Student: How does an antibody grip a surface of strands that mixes acidic and basic side chains with nonpolar ones? The target is large ribosomal subunit protein bL21c from Pelagomonadales.

Its sequence is: MKYAVIEIGGKQLLVEEGKYYATNRLPHKAGSSLSLQRILLCNDKGRRLVGHPYIENLESVEIKATVLEHFKDSKITVFKMKPKKKTRWTKGHRQAQTRIMIDKIETKPN

The starting antibody Fv is: VH: QVQLQESGPGLVAPSQSLSITCTVSGFSEPYYIDNWVRQPPGKGLEWLGMISTSGETDYNSALKSRLSISKDNSKSQVFLKMNSLHTDDTARYYCARLTPRQRYYWGQGTTLTVSS VL: DIVLTQSPASLSASVGETVTITCRASGNIDGRLAWYQQKQGKSPQLLVYYADRLADGVPSRFSGSGSGTQYSLKINSLQPDDFGSYYCQHYYDSTTTFGGGTKLEIK

Computed backbone of the complex, before any changes:
């Protein structure tokens, strides 16, 4: 089983190869490929690398991702209850986000 | 079983516009990137552009002024439009879908001939 | 835009031989390179992605390698079914290009 803990978009994510995740908006265009550099932990089929807090030897670990899309989070509906009527105004408060797919998690022997 | 099927006009006169539809069936994953690629007779592959699930696009820079990619998620369709056709645009046009886990699904392609 | 230069443009080899096709990028693509096989009359099929990872169902006699600007596809023990055209493709950013292709003919 291949998994890692990464930091991207200001969030820490527990990620697995071949799965997708959302984080805060990244500057890269949809379709772009990323090499992840802030890696706290990587487990490649029982071969574990642990950072302090980040893995310093980035030649020993390779985590690649693809930017799938940019989107805004689901609109938060805020109900302002007034005595005689229901207010349906939406503040339009949406968190800008990026969805990435984890393509590759690998450790490299020394 | 995932299938991509291109449908287009076959023959178009120069200076007119091309519109090709890619219909996707048998696909269940929620996130993907769709691509358009063409291949002139006897020549190599040329990437035209992409569209993400949310509708973000990017295009081949040499063709960008003439290209438009759009989609209709409710019909599982992706559209390629190309304006100001030239005889050099004669090619087989493919749609292809990139999915998580790096699976690429290609249509069989549809031939466009640009001739007066 | 990053340009891919693929060589050779054509190649003849016998069944059982080993061949290598190369792809050079005009700028660093950091391993973001794919290889495709296209048999005559068919759609392209992915062989290799991220320079050295085989796509699902691809025989292990295919292998990719390389980094930076230099990449290769190696085919060990050629089979009759391997003839056709081969293309490299980069995806360093959201725009992408293909190499010019290599036609592999079986002697």
């Amino acid at each position: 089983m291949k998994y890692a803990v990464i930091e991207i978009g200001g969030k820490q994510l527990l990620v697995e190869e071949g799965k997708y995740y959302a984080t805060n908006r990244l500057p890269h265009k949809a379709g772009s490929s990323l090499s992840l550099q802030r890696i706290l932990l990587c487990n490649d089929k029982g071969r574990r690398l642990v950072g302090h807090p980040y893995i310093e030897n980035l030649e020993s670990v390779e985590i690649k991702a693809t930017v799938l899309e940019h989107f805004k989070d689901s609109k938060i509906t805020v109900f302002k209850m007034k005595p005689k009527k229901k207010t349906r105004w939406t503040k339009g408060h949406r968190q800008a986000q990026t969805r990435i797919m984890i393509d590759k998690i690998e450790t490299k022997p020394n | 079983q995932v299938q991509l099927q291109e449908s287009g006009p076959g023959l178009v006169a120069p200076s007119q516009s091309l519109s090709i539809t890619c219909t996707v069936s048998g696909f269940s994953e929620p996130y993907y990137i769709d691509n358009w690629v063409r291949q002139p007779p006897g020549k190599g592959l040329e990437w035209l552009g992409m569209i993400s699930t949310s509708g973000e696009t990017d295009y081949n820079s040499a063709l960008k002024s003439r290209l438009s990619i759009s989609k209709d998620n409710s019909k599982s369709q992706v559209f390629l439009k190309m304006n100001s056709l030239h005889t050099d645009d004669t090619a087989r046009y493919y749609c292809a879908r990139l999915t998580p886990r790096q699976r690429y699904y290609w249509g069989q392609g549809t031939t466009l001939t640009v001739s007066s | 835009d990053i340009v891919l230069t693929q060589s050779p443009a054509s190649l003849s080899a016998s069944v059982g031989e080993t061949v290598t096709i190369t792809c050079r990028a005009s700028g660093n693509i950091d391993g973001r390179l794919a290889w495709y096989q296209q048999k005559q009359g068919k759609s392209p099929q992915l062989l290799v992605y991220y320079a050295d990872r085989l796509a699902d169902g691809v025989p292990s006699r295919f292998s990719g390698s390389g980094s930076g600007t230099q990449y290769s596809l190696k085919i060990n023990s050629l089979q009759p079914d391997d003839f056709g055209s081969y293309y490299c493709q980069h995806y360093y950013d959201s725009t992408t290009t293909f190499g010019g292709g290599t036609k592999l003919e079986i002697k």

Tutor: It has to pair charges, satisfy exposed backbone and fit the nonpolar patches. All structures and binding effects here are computed, not measured. Numbering runs sequentially along each chain, and each mutant is compared with the incumbent, the best design so far.

Student: What does heavy-chain R101T do? The arginine only grazes target G18 and M101.

Tutor: Computed binding holds level, so the start remains the incumbent. Threonine still brushes target M101, and the arginine probably contributes little.

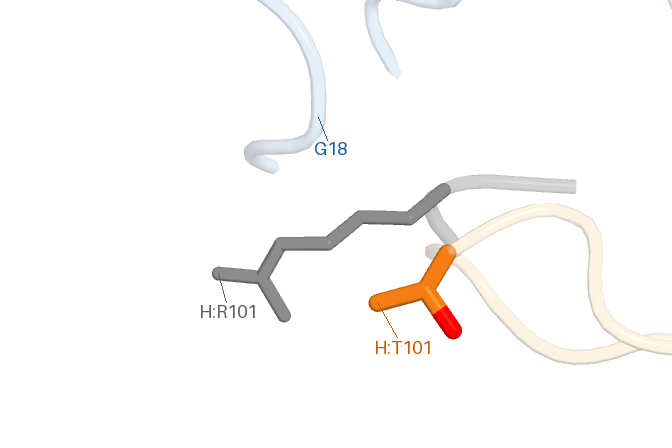
Heavy-chain R101T near target G18, with the old side chain gray, the new one orange and target residues blue. In every panel, a dashed line is a polar contact in that particular model; a bond that most other predictions lack is treated as absent in the text.

Student: And heavy-chain Y31M with light-chain D93H? Y31 rests on target Y20, E69 and R99, hydrogen bonding to R99, while D93 skims target G31 and S32.

Tutor: The pair scores about level and is not kept. Methionine retains the packing and adds target L68 but loses the hydrogen bond, while histidine bonds to target S33. Gains and losses may cancel.

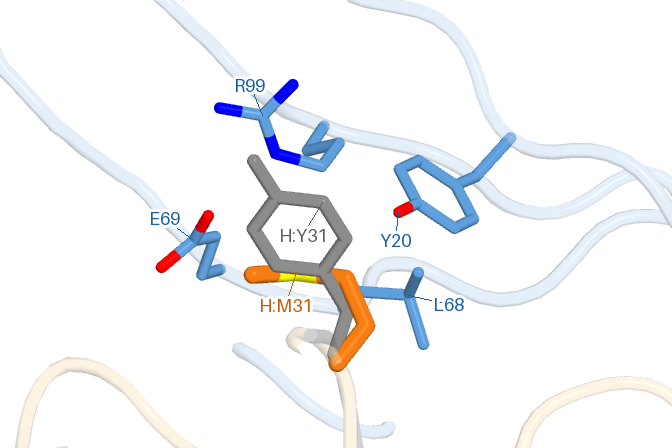
Heavy-chain Y31M with target Y20, L68, E69 and R99.

Student: Heavy-chain P100 lies against target Y20 and M101. What about P100Q?

Tutor: Computed binding goes down, and no reliable pose emerges. Proline may offer both a nonpolar surface and a constraint on the CDR-H3 loop.

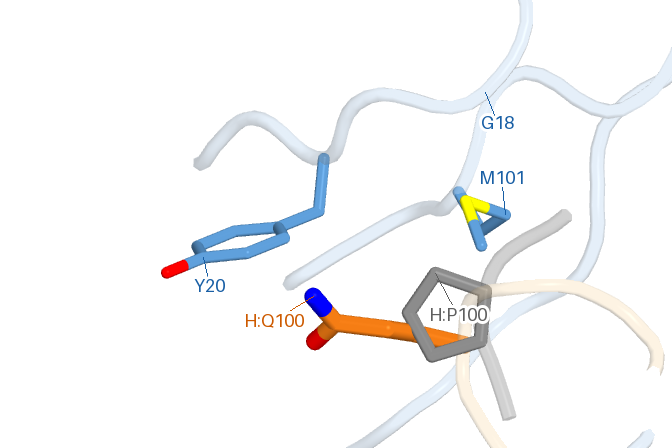
Heavy-chain P100Q with target G18, Y20 and M101.

Student: Light-chain S94 sits against target G31. How does S94A fare?

Tutor: It scores about the same, leaving the incumbent in place. Alanine makes the same contact, so the hydroxyl seems dispensable.

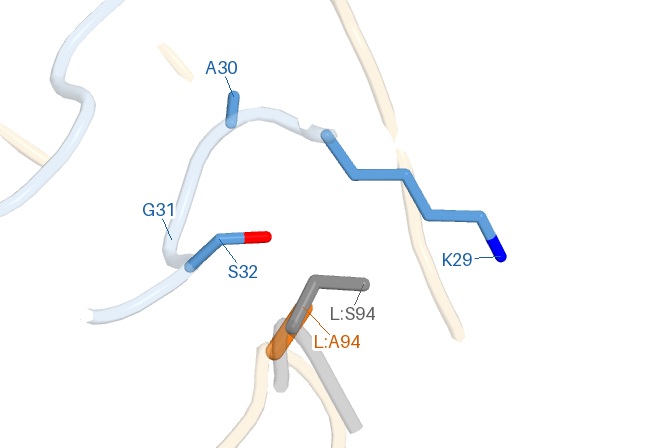
Light-chain S94A with target K29, A30, G31 and S32.

Student: What about light-chain R32Y with D93S? R32 hydrogen bonds to target S35 and the backbone of S33 and L34, close to the like-charged K64. D93 is marginal.

Tutor: Computed binding hardly moves, and neither swap stays. Tyrosine keeps the bond to target L34 and leans on S33 and K64, while serine remains peripheral. Relief from repulsion may offset the lost bonds.

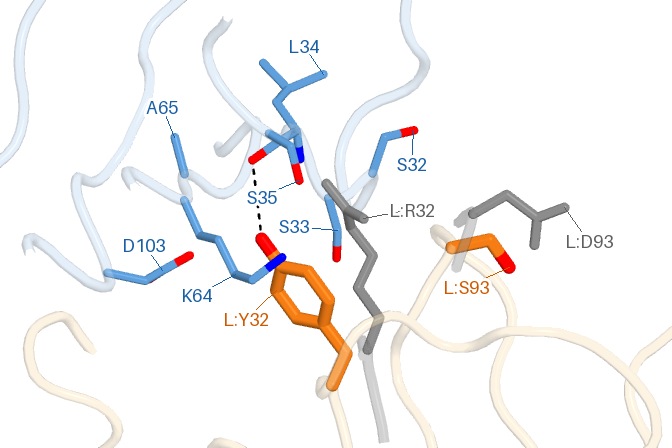
Light-chain R32Y and D93S with target S32 through S35, K64, A65 and D103.

Student: And heavy-chain E56D with Y104F? E56 touches target A30 and H70 and bonds to the H70 backbone. Y104 has no lasting contact.

Tutor: Computed binding goes up, making this the incumbent. Aspartate keeps glutamate's contacts, phenylalanine stays off the target, and light-chain R32 trades its bond to target L34 for bonds to A65 and T66. A shorter acid might seat the antibody better, but neither swap can be credited alone.

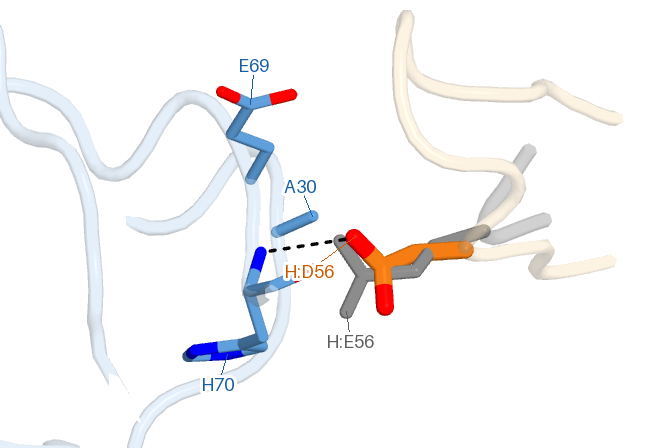
Heavy-chain E56D with target A30, E69 and H70.

Student: Light-chain D30 bonds to target S35 and forms a salt bridge with K64, though it lies near the acidic E62. What does D30N do?

Tutor: It scores far below the incumbent. Asparagine retains only a hydrogen bond from its backbone to target K64. Since the shapes are similar, the missing charge is the likely cause.

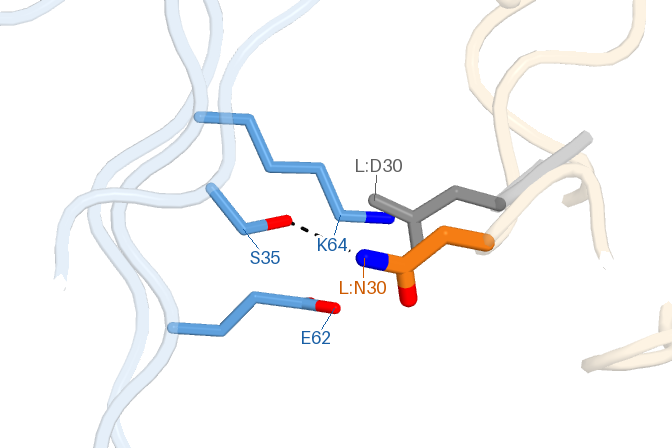
Light-chain D30N with target S35, E62 and K64.

Student: Heavy-chain I33 only brushes target G31, V67 and L68. What happens with I33V?

Tutor: Computed binding goes down sharply, with no dependable pose. Such light contacts don't explain that. Isoleucine may support the loop's shape.

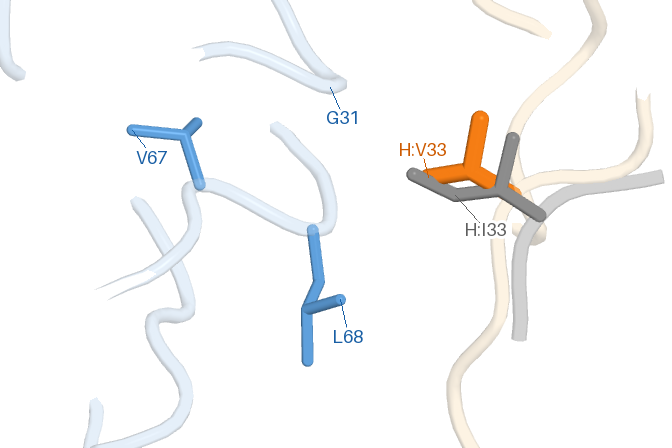
Heavy-chain I33V with target G31, V67 and L68.

Student: And heavy-chain I33T, at that same lightly touching position?

Tutor: This scores below the incumbent. Threonine makes no stable contact, and heavy-chain P30 and M50 come away from target Y20 and A30. Both replacements are smaller, so isoleucine's bulk may matter, though it is unclear why valine fares worse.

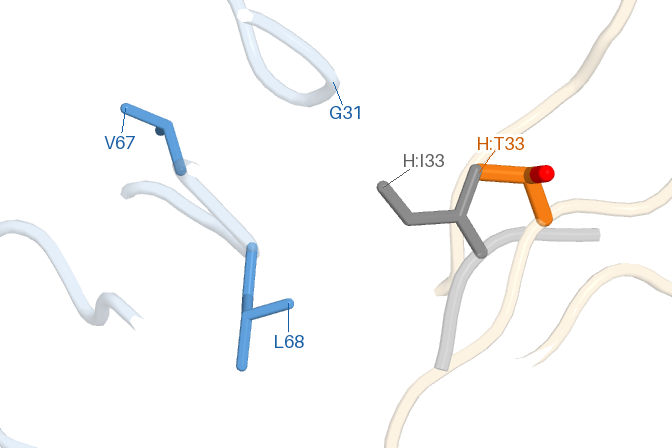
Heavy-chain I33T with target G31, V67 and L68.

Student: What of heavy-chain Y31F with light-chain D30K? The old residues bond to target R99 and to S35 and K64, respectively.

Tutor: Computed binding goes down. Phenylalanine keeps the packing without the hydrogen bond, and lysine finds no steady partner. Reversing the charge beside target K64 is the likelier culprit, given D30N, but the swaps aren't separated.

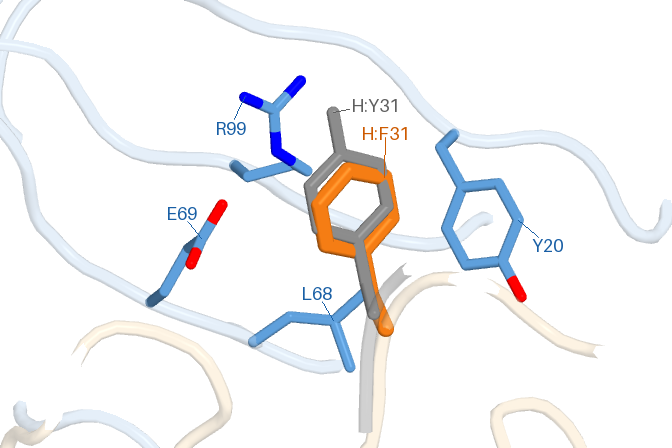
Heavy-chain Y31F with target Y20, L68, E69 and R99.

Student: Light-chain Y91 now just skims target G31 and S33. How about Y91H?

Tutor: It scores above the incumbent and takes its place. Its backbone bonds to target S33, and heavy-chain I33 settles against target L68, although other packing is lost. The smaller ring probably acts indirectly, letting its neighbors adjust.

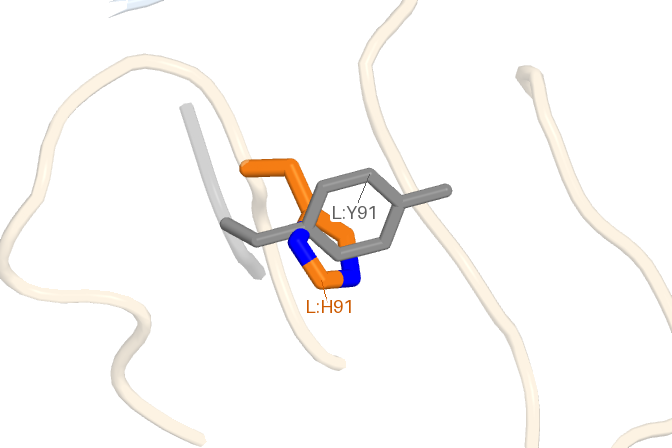
Light-chain Y91H, with no target residue near enough to draw.

Student: Heavy-chain D58 forms a salt bridge with target K29. What does D58Y do?

Tutor: Computed binding goes down steeply. Tyrosine lies against the lysine but cannot pair with its charge, and heavy-chain S54 and D56 lose bonds to target E69 and H70. The acid seems to anchor this part of CDR-H2.

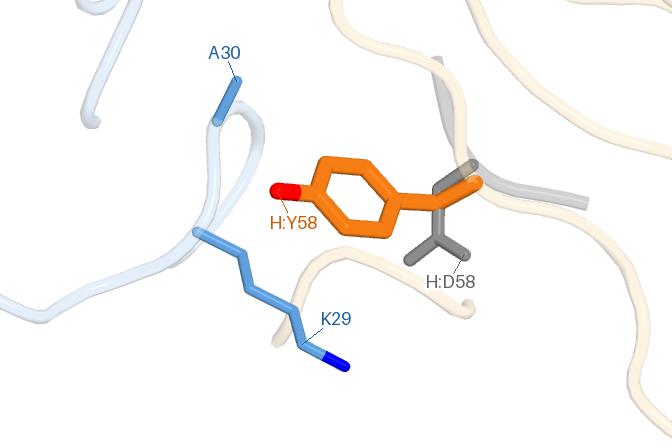
Heavy-chain D58Y with target K29 and A30.

Student: And heavy-chain P100E, where proline currently rests on target M101?

Tutor: The mutant scores far below the incumbent. Glutamate makes no lasting contact. As with glutamine, a flexible polar side chain seems a poor substitute for a compact ring beside methionine.

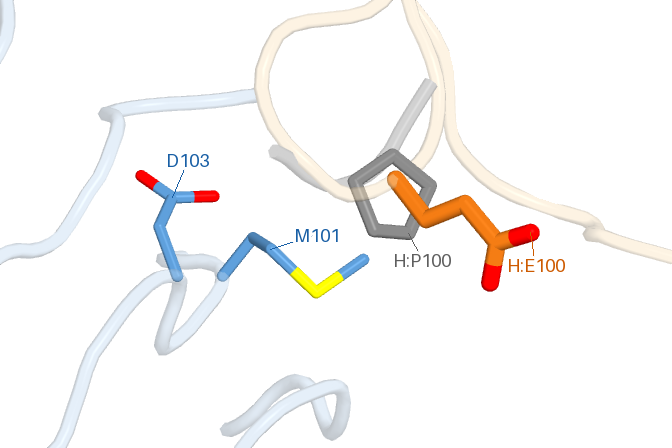
Heavy-chain P100E with target M101 and D103.

Student: What about heavy-chain P30L with Y31Q? P30 grazes target Y20, and Y31 lies against Y20 and R99.

Tutor: Computed binding goes down a long way. Leucine still grazes target Y20, while glutamine keeps the packing and bonds to E69 and R99. Those contacts don't explain the drop. Losing proline's rigidity or tyrosine's bulk might.

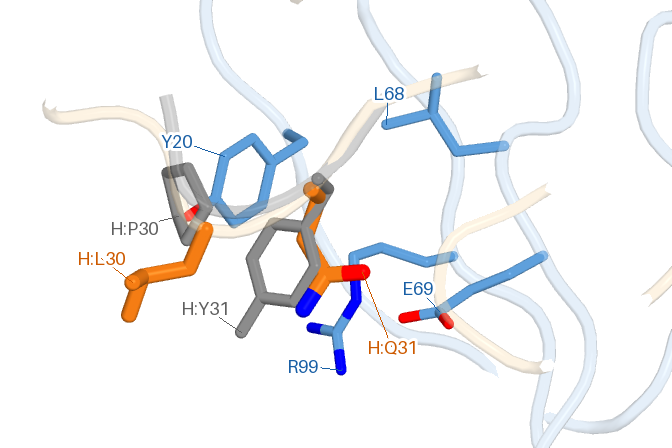
Heavy-chain Y31Q and P30L with target Y20, L68, E69 and R99.

Student: How does light-chain D30N fare now that the incumbent has Y91H? The aspartate still engages target S35 and K64.

Tutor: Again it scores far below. This time asparagine keeps the hydrogen bonds to both residues but loses the salt bridge, which points more firmly to charge.

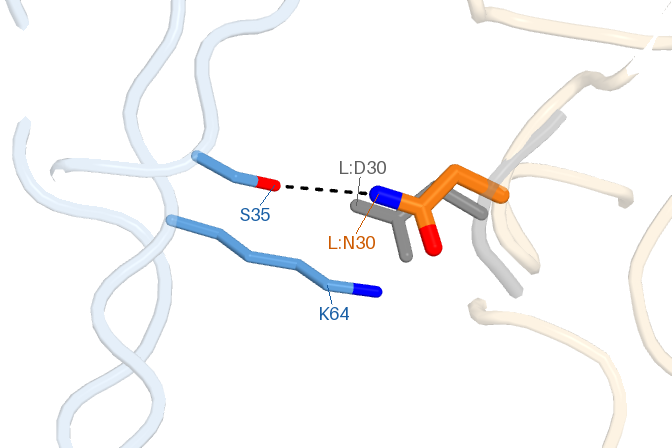
Light-chain D30N with target S35 and K64.

Student: Light-chain Y50 presses against target K64, D103 and K104. What does Y50I do?

Tutor: Computed binding goes up, and this becomes the incumbent. Isoleucine touches target D103 and K104 but leaves K64. Light-chain R32 regains its bond to target A65, and heavy-chain P30 and P100 return to target Y20, though light-chain H91 loses its backbone bond. Less bulk may let the surfaces settle together.

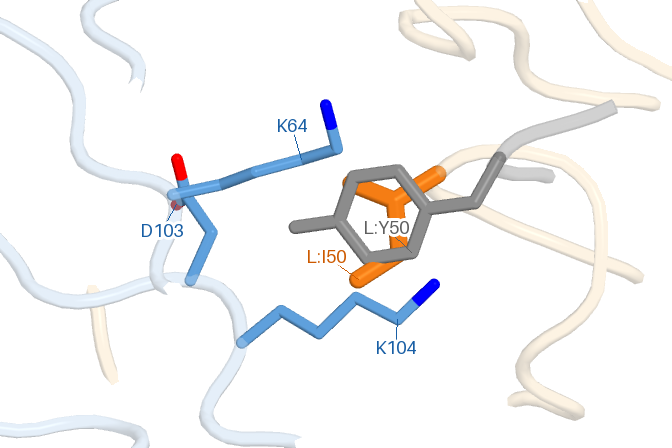
Light-chain Y50I with target K64, D103 and K104.

Student: And heavy-chain D56L with R103K? D56 touches target A30 and bonds to the H70 backbone, while R103 forms a salt bridge with target D103.

Tutor: The pair scores far below the incumbent and yields no trustworthy pose. Leucine's side chain cannot hydrogen bond, and lysine may pair less well than arginine. Either could be responsible.

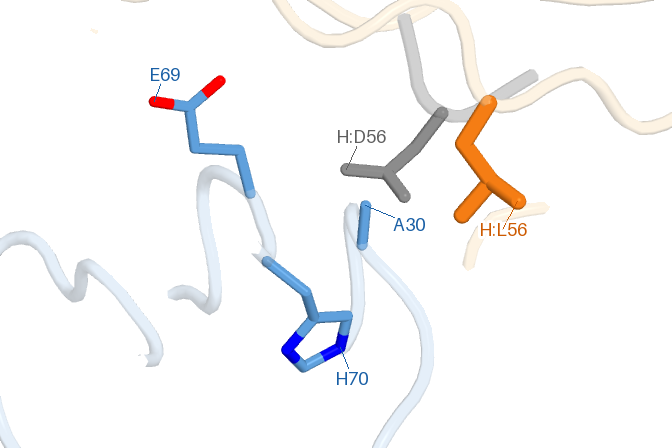
Heavy-chain D56L with target A30, E69 and H70.

Student: Which design comes out best?

Tutor: The one with heavy-chain E56D and Y104F plus light-chain Y91H and Y50I. Its computed binding is far above the start, and its interface is confidently predicted.

Its sequence is: VH: QVQLQESGPGLVAPSQSLSITCTVSGFSEPYYIDNWVRQPPGKGLEWLGMISTSGDTDYNSALKSRLSISKDNSKSQVFLKMNSLHTDDTARYYCARLTPRQRFYWGQGTTLTVSS VL: DIVLTQSPASLSASVGETVTITCRASGNIDGRLAWYQQKQGKSPQLLVYIADRLADGVPSRFSGSGSGTQYSLKINSLQPDDFGSYYCQHHYDSTTTFGGGTKLEIK

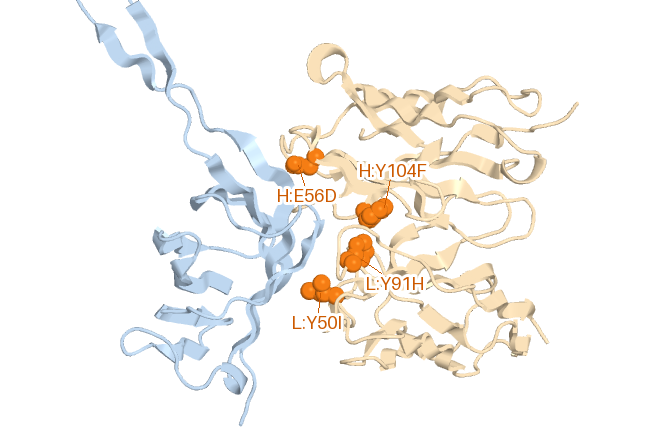
The final complex, with the target pale blue, the antibody pale orange and side chains that differ from the start as orange spheres.

Student: So what does this target want from a binder?

Tutor: The predictions favor acids facing its lysines: light-chain D30 at target K64 and heavy-chain D58 at target K29. They favor proline at heavy-chain 100, against target Y20 and M101, and isoleucine at heavy-chain 33, beside target L68. At light-chain 50 and 91, isoleucine and histidine respectively score above tyrosine.

The modelled interface also uses heavy-chain Y31 on target Y20 and R99, heavy-chain S54 and D56 at the target H70 backbone, and light-chain R32 and heavy-chain R103 at target D103, though no swap isolates their value. Heavy-chain 101 and light-chain 94 look tolerant of the swaps tried.

The predictions argue against neutralizing heavy-chain D58 or light-chain D30, shrinking heavy-chain I33, or putting a long polar side chain in place of heavy-chain P100.